Designing a minibinder for an EthD family reductase

How can a helix hold on to a surface made mostly of loops? This site on an EthD family reductase from Rhodocyclales mixes hydrophobic side chains, backbone groups open to hydrogen bonding, and charges of both signs. A binder has to cover the greasy parts without stranding the polar ones. Ours is a helical minibinder of 89 residues. Nothing here is measured: the structures are computed, and each mutation's effect is inferred from how a model judges the interface.

Target sequence: MIKVTVMYPYVFGSRFDSEYYLCRHVPMVKKLLGDDLKRIDVDFGLVVDGCMQPEFSVMGHLHFESVEAFKASFGPHADMIQGDIQNYTDLIPKLQVSEIRALV

Starting binder: QSEREAARERIRIGRRAARVMRRALKRPSRRLKEAVQDLMVEFQRSLLSPENFEEMKRRYAEARARGLSAMEAWLEALERMIEVLEREL

Mutations are always in the binder. Each variant is made from, and compared with, the best design so far, called the reference.

Q: In helix 2, E34 rests on target I92 and forms a salt bridge with target K94, while Q37 touches I92 and hydrogen-bonds to its backbone. In helix 3, Y60 lies against target F12 and G13 and bonds to the G13 backbone. What does E34D/Q37F/Y60E do?

A: Predicted affinity falls sharply, and the model cannot place the binder with confidence. Phenylalanine cannot make the side-chain hydrogen bond of Q37, and glutamate puts a charge where a ring was. Either could matter, as could the shorter acid at 34.

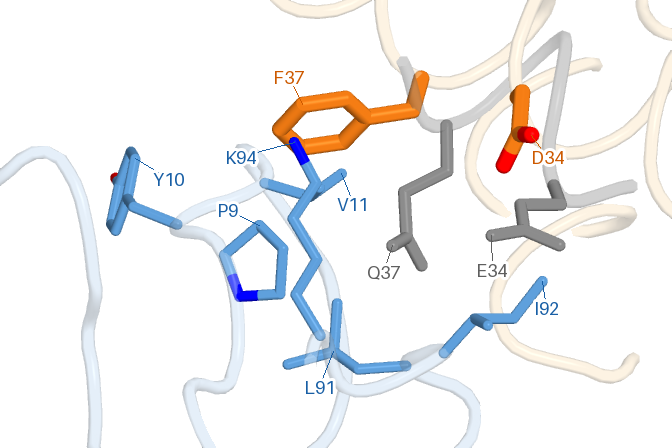
Q37F and E34D near target I92 and K94, with old side chains gray, new ones orange and target residues blue. These views use one predicted model apiece and draw its polar contacts as dashes; the discussion ignores those that don't recur across predictions.

Q: Q44, in helix 2, lies along target Y10, V11 and F12, hydrogen-bonding to the backbone of Y10 and F12. What happens when it changes along with E34, the partner of target K94, in E34K/Q44F?

A: There is a large decrease in predicted affinity, with no reliable pose. Losing the amide at 44 probably leaves the target backbone without a partner, and the new lysine may repel K94.

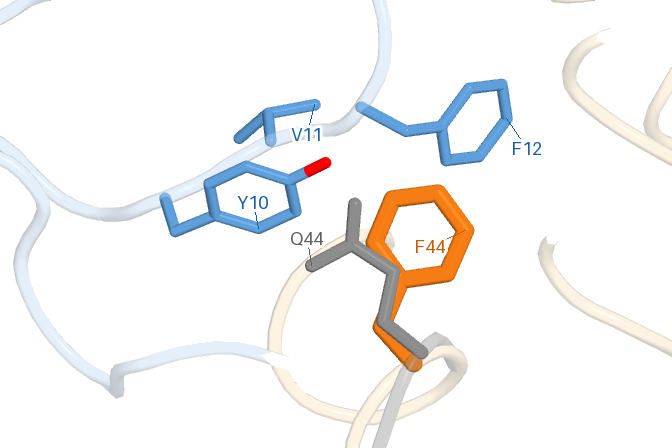
Q44F, laid onto the earlier design's pose, beside target Y10, V11 and F12.

Q: E34A/L47F replaces that same glutamate and a helix 2 leucine that only grazes target M52. How does it compare?

A: Predicted affinity is essentially unchanged, and the reference stays. A34 only brushes target I92, F47 finds no lasting contact, and binder R30 leaves I92. The salt bridge from 34 seems dispensable, unless L47F compensates for it.

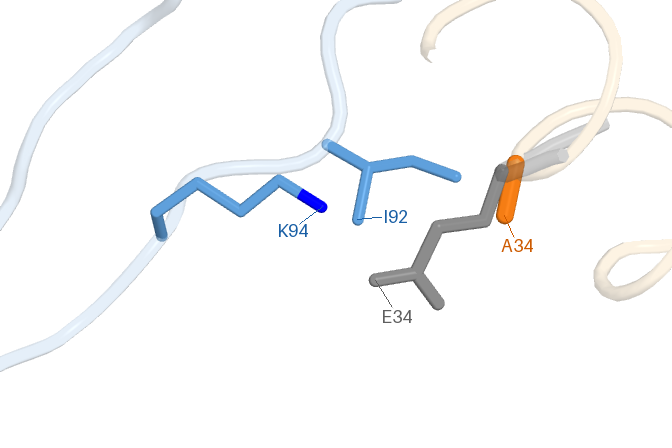
E34A beside target I92 and K94.

Q: In helix 2, K33 touches target D90 and I92 and bonds to the D90 backbone, and R45 pairs with target E55. P50, in helix 3, sits on target M52. What follows from K33W/R45Y/P50L?

A: Predicted affinity falls. L50 still meets M52, but W33 and Y45 hardly reach I92 and E55, and binder Q44 stops packing against target F12. The lost salt bridge is a plausible cause, though it is not tested alone.

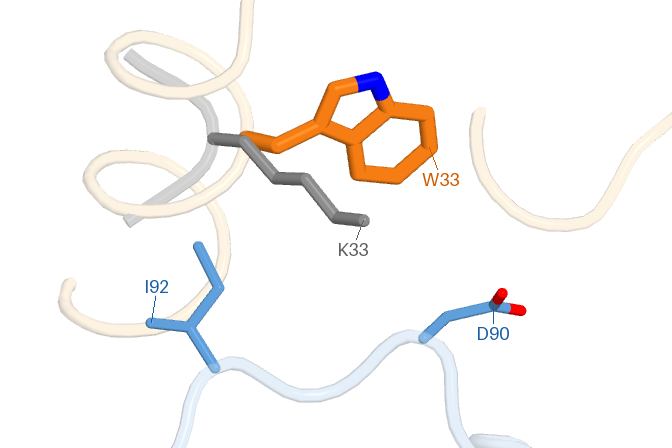
K33W near target D90 and I92.

Q: Q37S/D38P changes neighbours in helix 2, one bonded to the target I92 backbone and the other salt-bridged to target K94. What is the result?

A: Predicted affinity decreases steeply, leaving no trustworthy pose. Serine is probably too short to replace glutamine, while proline removes the charge and may distort the helix.

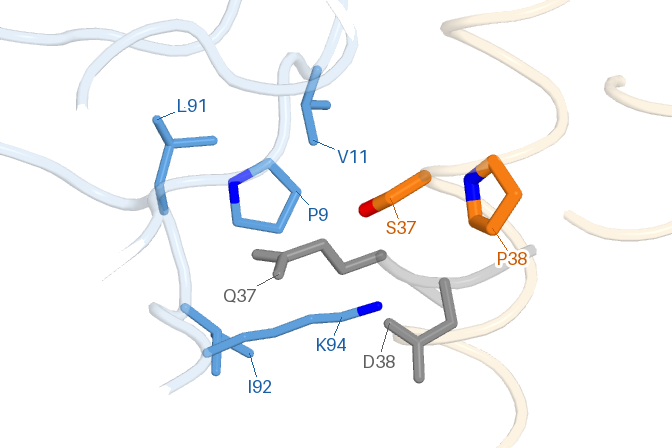
Q37S and D38P near target L91, I92 and K94.

Q: Q37 bonds to the target backbone at I92, and Q44 does so at Y10 and F12. How does Q37M/Q44S fare?

A: The model finds no convincing pose, and predicted affinity falls a long way. Methionine has roughly glutamine's length without its amide, and serine is polar but short. These positions may need both reach and hydrogen bonding.

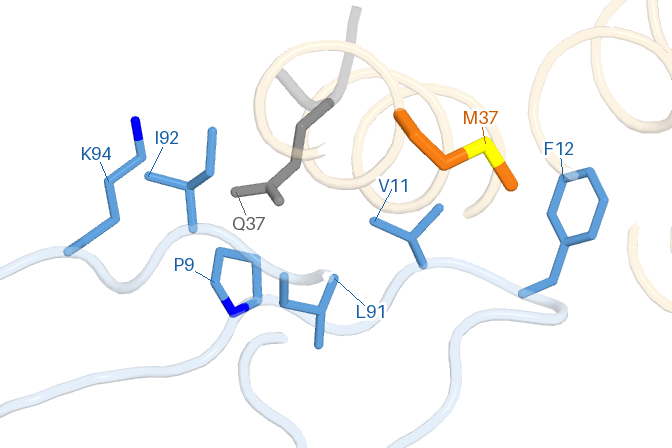
Q37M, laid onto the earlier design's pose, near target P9, I92 and K94.

Q: In helix 3, K57 leans on target F12, and Y60 covers F12 and G13. What does K57I/Y60A do?

A: Predicted affinity decreases. I57 keeps the contact with F12, but A60 scarcely reaches either target residue, and binder W74 also loses its packing on F12. Removing the ring at 60 likely loosens the pocket around F12.

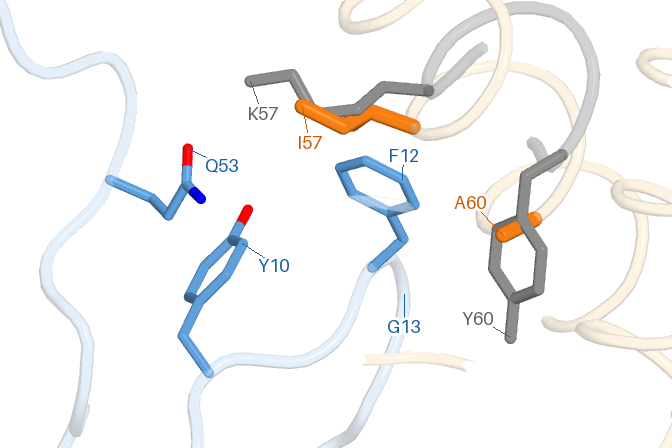
Y60A and K57I around target F12 and G13.

Q: V41, in helix 2, lightly touches target P9, Y10 and V11. F53, in helix 3, contacts target Y10, F12, M52 and Q53, and Y60 covers F12 and G13. What about V41K/F53Y/Y60S?

A: A large fall in predicted affinity follows, with no dependable pose. All three mutations add polarity near hydrophobic target residues, and Y60S also removes a ring. Their shares of the loss cannot be separated.

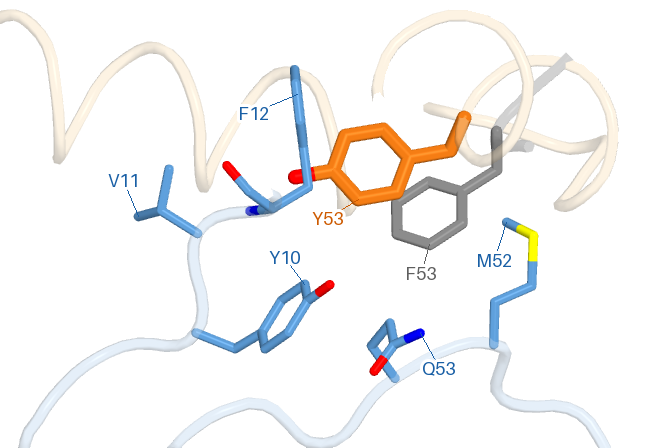
F53Y, laid onto the earlier design's pose, among target Y10, F12, M52 and Q53.

Q: W74, in helix 4, lies against target V11 and F12 and hydrogen-bonds to the F12 backbone. K57 touches F12 too. What comes of K57E/W74F?

A: Predicted affinity falls. E57 still touches F12, and F74 meets F12 and target G13, but the V11 contact and the hydrogen bond are gone. Binder R30 also leaves target I92. Phenylalanine's lack of an indole NH may explain the loss, though the charge reversal at 57 could contribute.

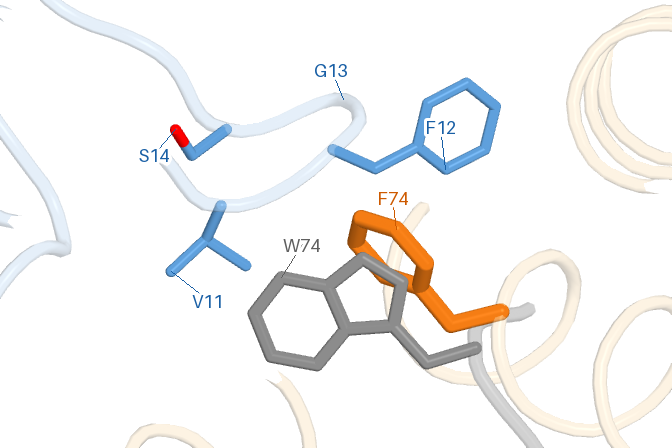
W74F near target V11, F12 and G13.

Q: E34I/L48G replaces the glutamate that meets target I92 and K94, plus a loop leucine with no stable target contact. Which way does it go?

A: Predicted affinity rises, and this variant becomes the reference. I34 rests on I92 with no salt bridge, G48 has no stable contact, and binder R30 leaves I92. Isoleucine may suit its hydrophobic neighbour, or glycine may relax the loop, but the contacts do not settle it.

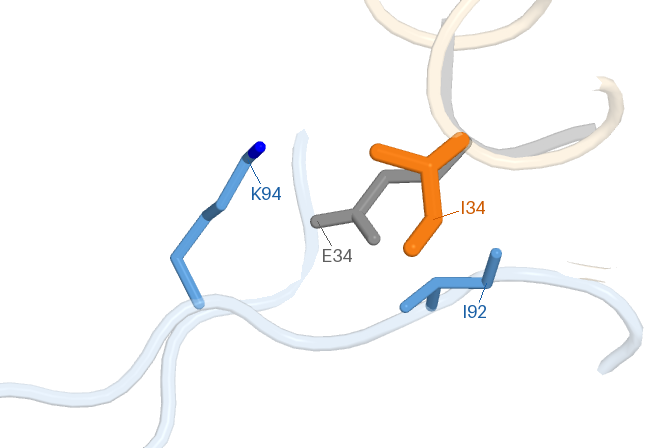
E34I beside target I92 and K94.

Q: K33 still bonds to the target D90 backbone and touches target I92, and F53 spans target Y10, F12, M52 and Q53. What does K33L/F53M do?

A: Predicted affinity increases, so both mutations join the reference. L33 only skims I92, and the packing of M53 narrows to F12. These reduced contacts do not explain the gain, though flexible methionine might fit F12 more comfortably.

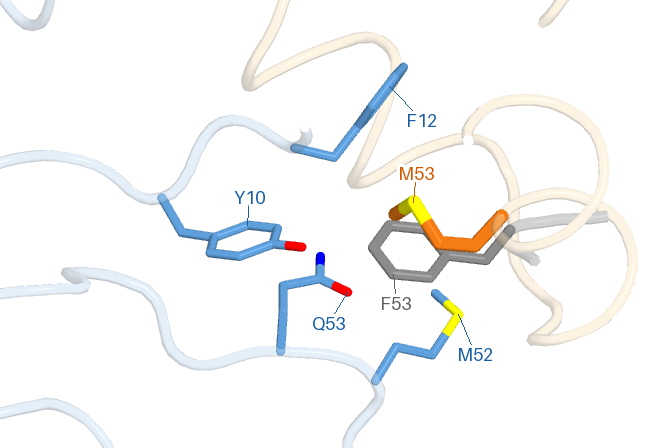
F53M among target Y10, F12, M52 and Q53.

Q: D38 pairs with target K94 and R45 with target E55, while A70, in helix 4, makes no lasting target contact. How does D38L/R45G/A70V compare?

A: Predicted affinity falls heavily, and the binder's placement becomes uncertain. Neither salt bridge can form, which is the likeliest reason. Glycine may also weaken helix 2, and valine could disturb the fold.

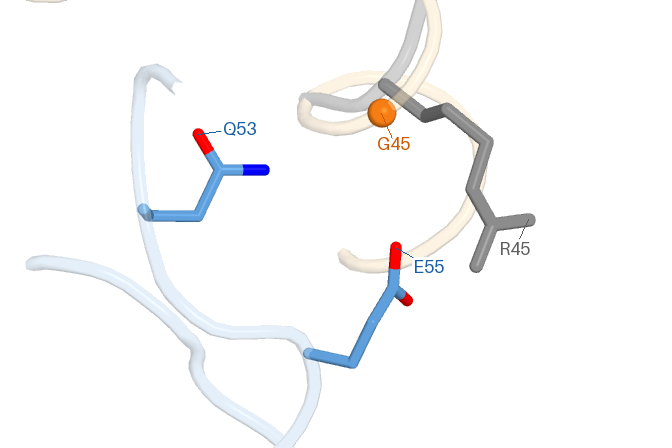
R45G near target Q53 and E55.

Q: I34 sits on target I92, and M40, in helix 2, on target V11. Y60 covers target F12 and G13 and bonds to the G13 backbone. What is the effect of I34E/M40Q/Y60F?

A: Predicted affinity rises, and the reference takes on all three mutations. E34 touches I92 without regaining its salt bridge, Q40 keeps the V11 contact, and F60 covers F12 and G13 with no hydrogen bond. The ring at 60 appears to matter more than the hydroxyl, and isoleucine at 34 is not required. The source of the gain is unclear.

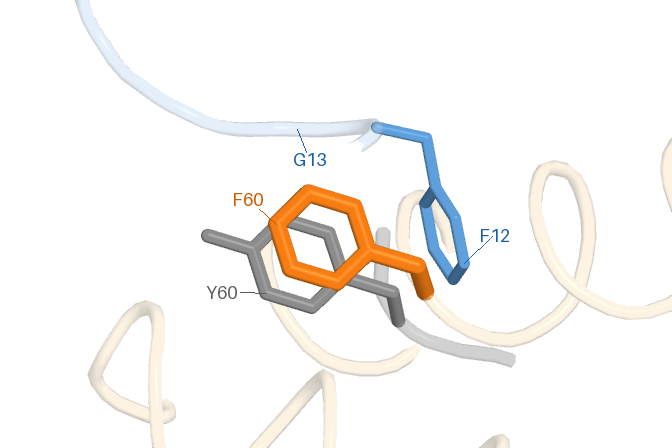
Y60F against target F12 and G13.

Q: Q44 bonds to the backbone of target Y10 and F12, R45 pairs with target E55, and K57 leans on F12. What happens with Q44D/R45E/K57M?

A: The decrease in predicted affinity is large. M57 and D44 both touch F12, and D44 bonds to its backbone, but the link to Y10 is lost. E45 now lies close to the like-charged E55. Repulsion there, together with the shorter reach at 44, probably accounts for much of the loss.

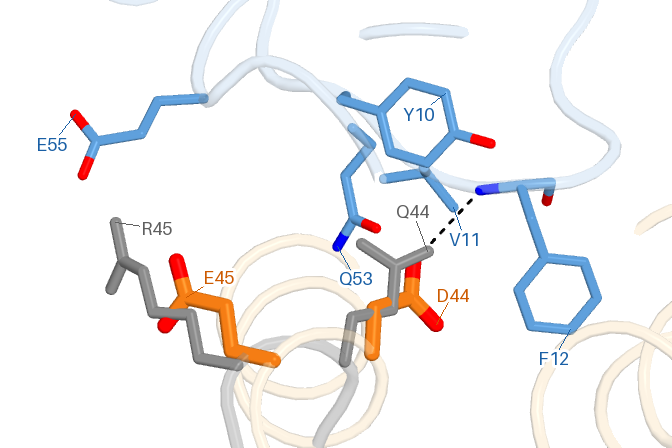
Q44D and R45E near target Y10, F12 and E55.

Q: E34 rests on target I92, and K57 on target F12. How does E34P/K57G fare?

A: Predicted affinity decreases. P34 still meets I92, while G57 makes only glancing contact with F12. Proline and glycine both tend to destabilize helices, which may add to the cost of uncovering F12.

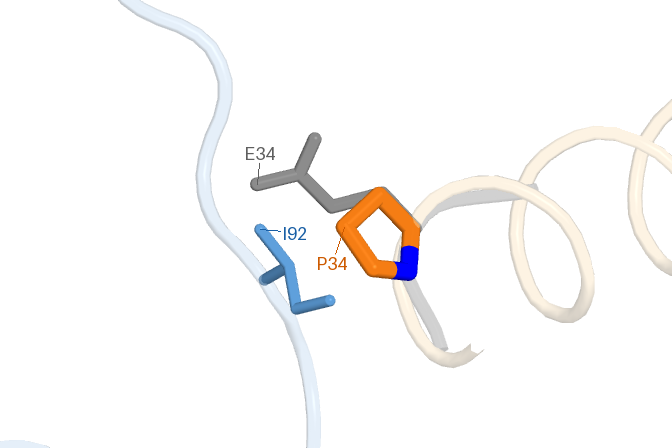
E34P beside target I92.

Q: L33 skims target I92, and Q44 touches and hydrogen-bonds to target Y10 and F12. What does L33F/Q44A do?

A: Predicted affinity falls. F33 makes the same faint contact as leucine, while A44 loses the backbone bonds and merely brushes target Q53. Binder W74 also stops packing against target V11. The larger change in contacts is at 44, making it the likelier cause.

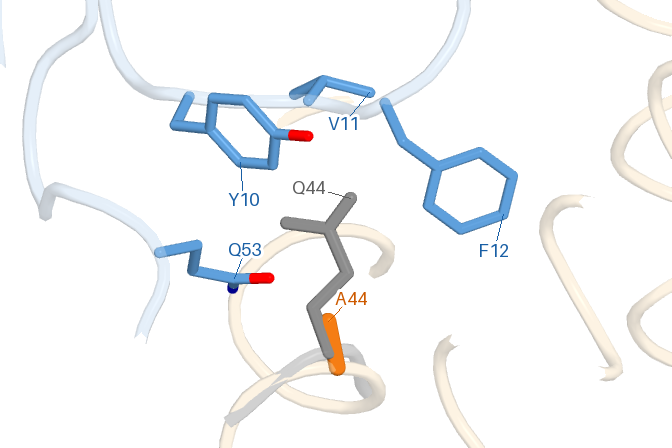
Q44A near target Y10, F12 and Q53.

Q: E34 and Q37 both touch target I92, with Q37 bonded to its backbone, and G48 in the loop grazes target M52. What results from E34R/Q37W/G48M?

A: Predicted affinity decreases greatly, and no pose is credible. Tryptophan probably cannot reproduce glutamine's fit against the backbone. Arginine near target K94 and the loss of the loop glycine may also count.

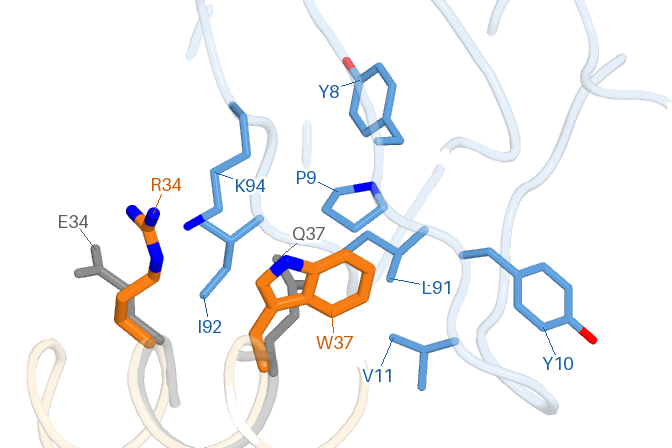
Q37W and E34R, laid onto the earlier design's pose, near target I92 and K94.

The best design is the reference produced by I34E/M40Q/Y60F. It differs from the start by K33L/M40Q/L48G/F53M/Y60F, with position 34 back at glutamate. Its predicted affinity is far higher than the start's, and its interface is modelled with confidence.

Final binder: QSEREAARERIRIGRRAARVMRRALKRPSRRLLEAVQDLQVEFQRSLGSPENMEEMKRRFAEARARGLSAMEAWLEALERMIEVLEREL

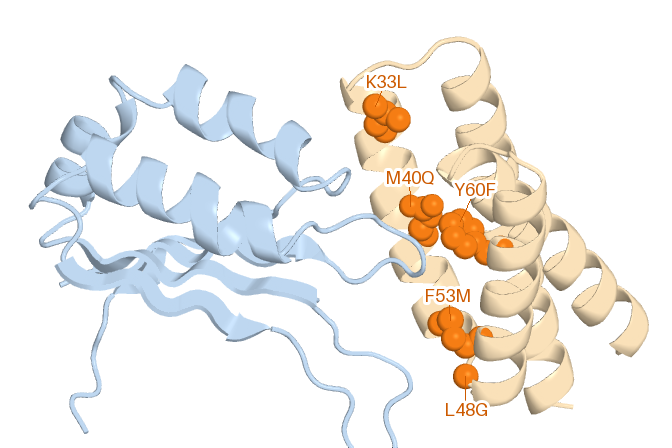
The whole final complex, with the target pale blue, the binder pale orange and side chains that differ from the start as orange spheres.

What does this target want? Mutations always came in groups, so the lessons rest on patterns. The predictions favor glutamine at binder positions 37 and 44, reaching the target backbone at I92 and at Y10 and F12. They also favor an acid at 38 facing target K94 and a base at 45 facing target E55. Every variant that replaces Q37, D38, Q44 or R45 has lower predicted affinity.

Around target F12, the predictions favor a close, largely hydrophobic pocket: M53, M56, the chain of K57, an aromatic ring at 60, and W74 with its bond to the target backbone. Binder Q40 on target V11 and P50 on target M52 complete the surface, while positions 33 and 34 accept several kinds of side chain. The predictions argue against losing either glutamine's amide, placing an acid opposite target E55, shrinking the ring at 60, and putting proline or glycine into the contacting stretches of helix.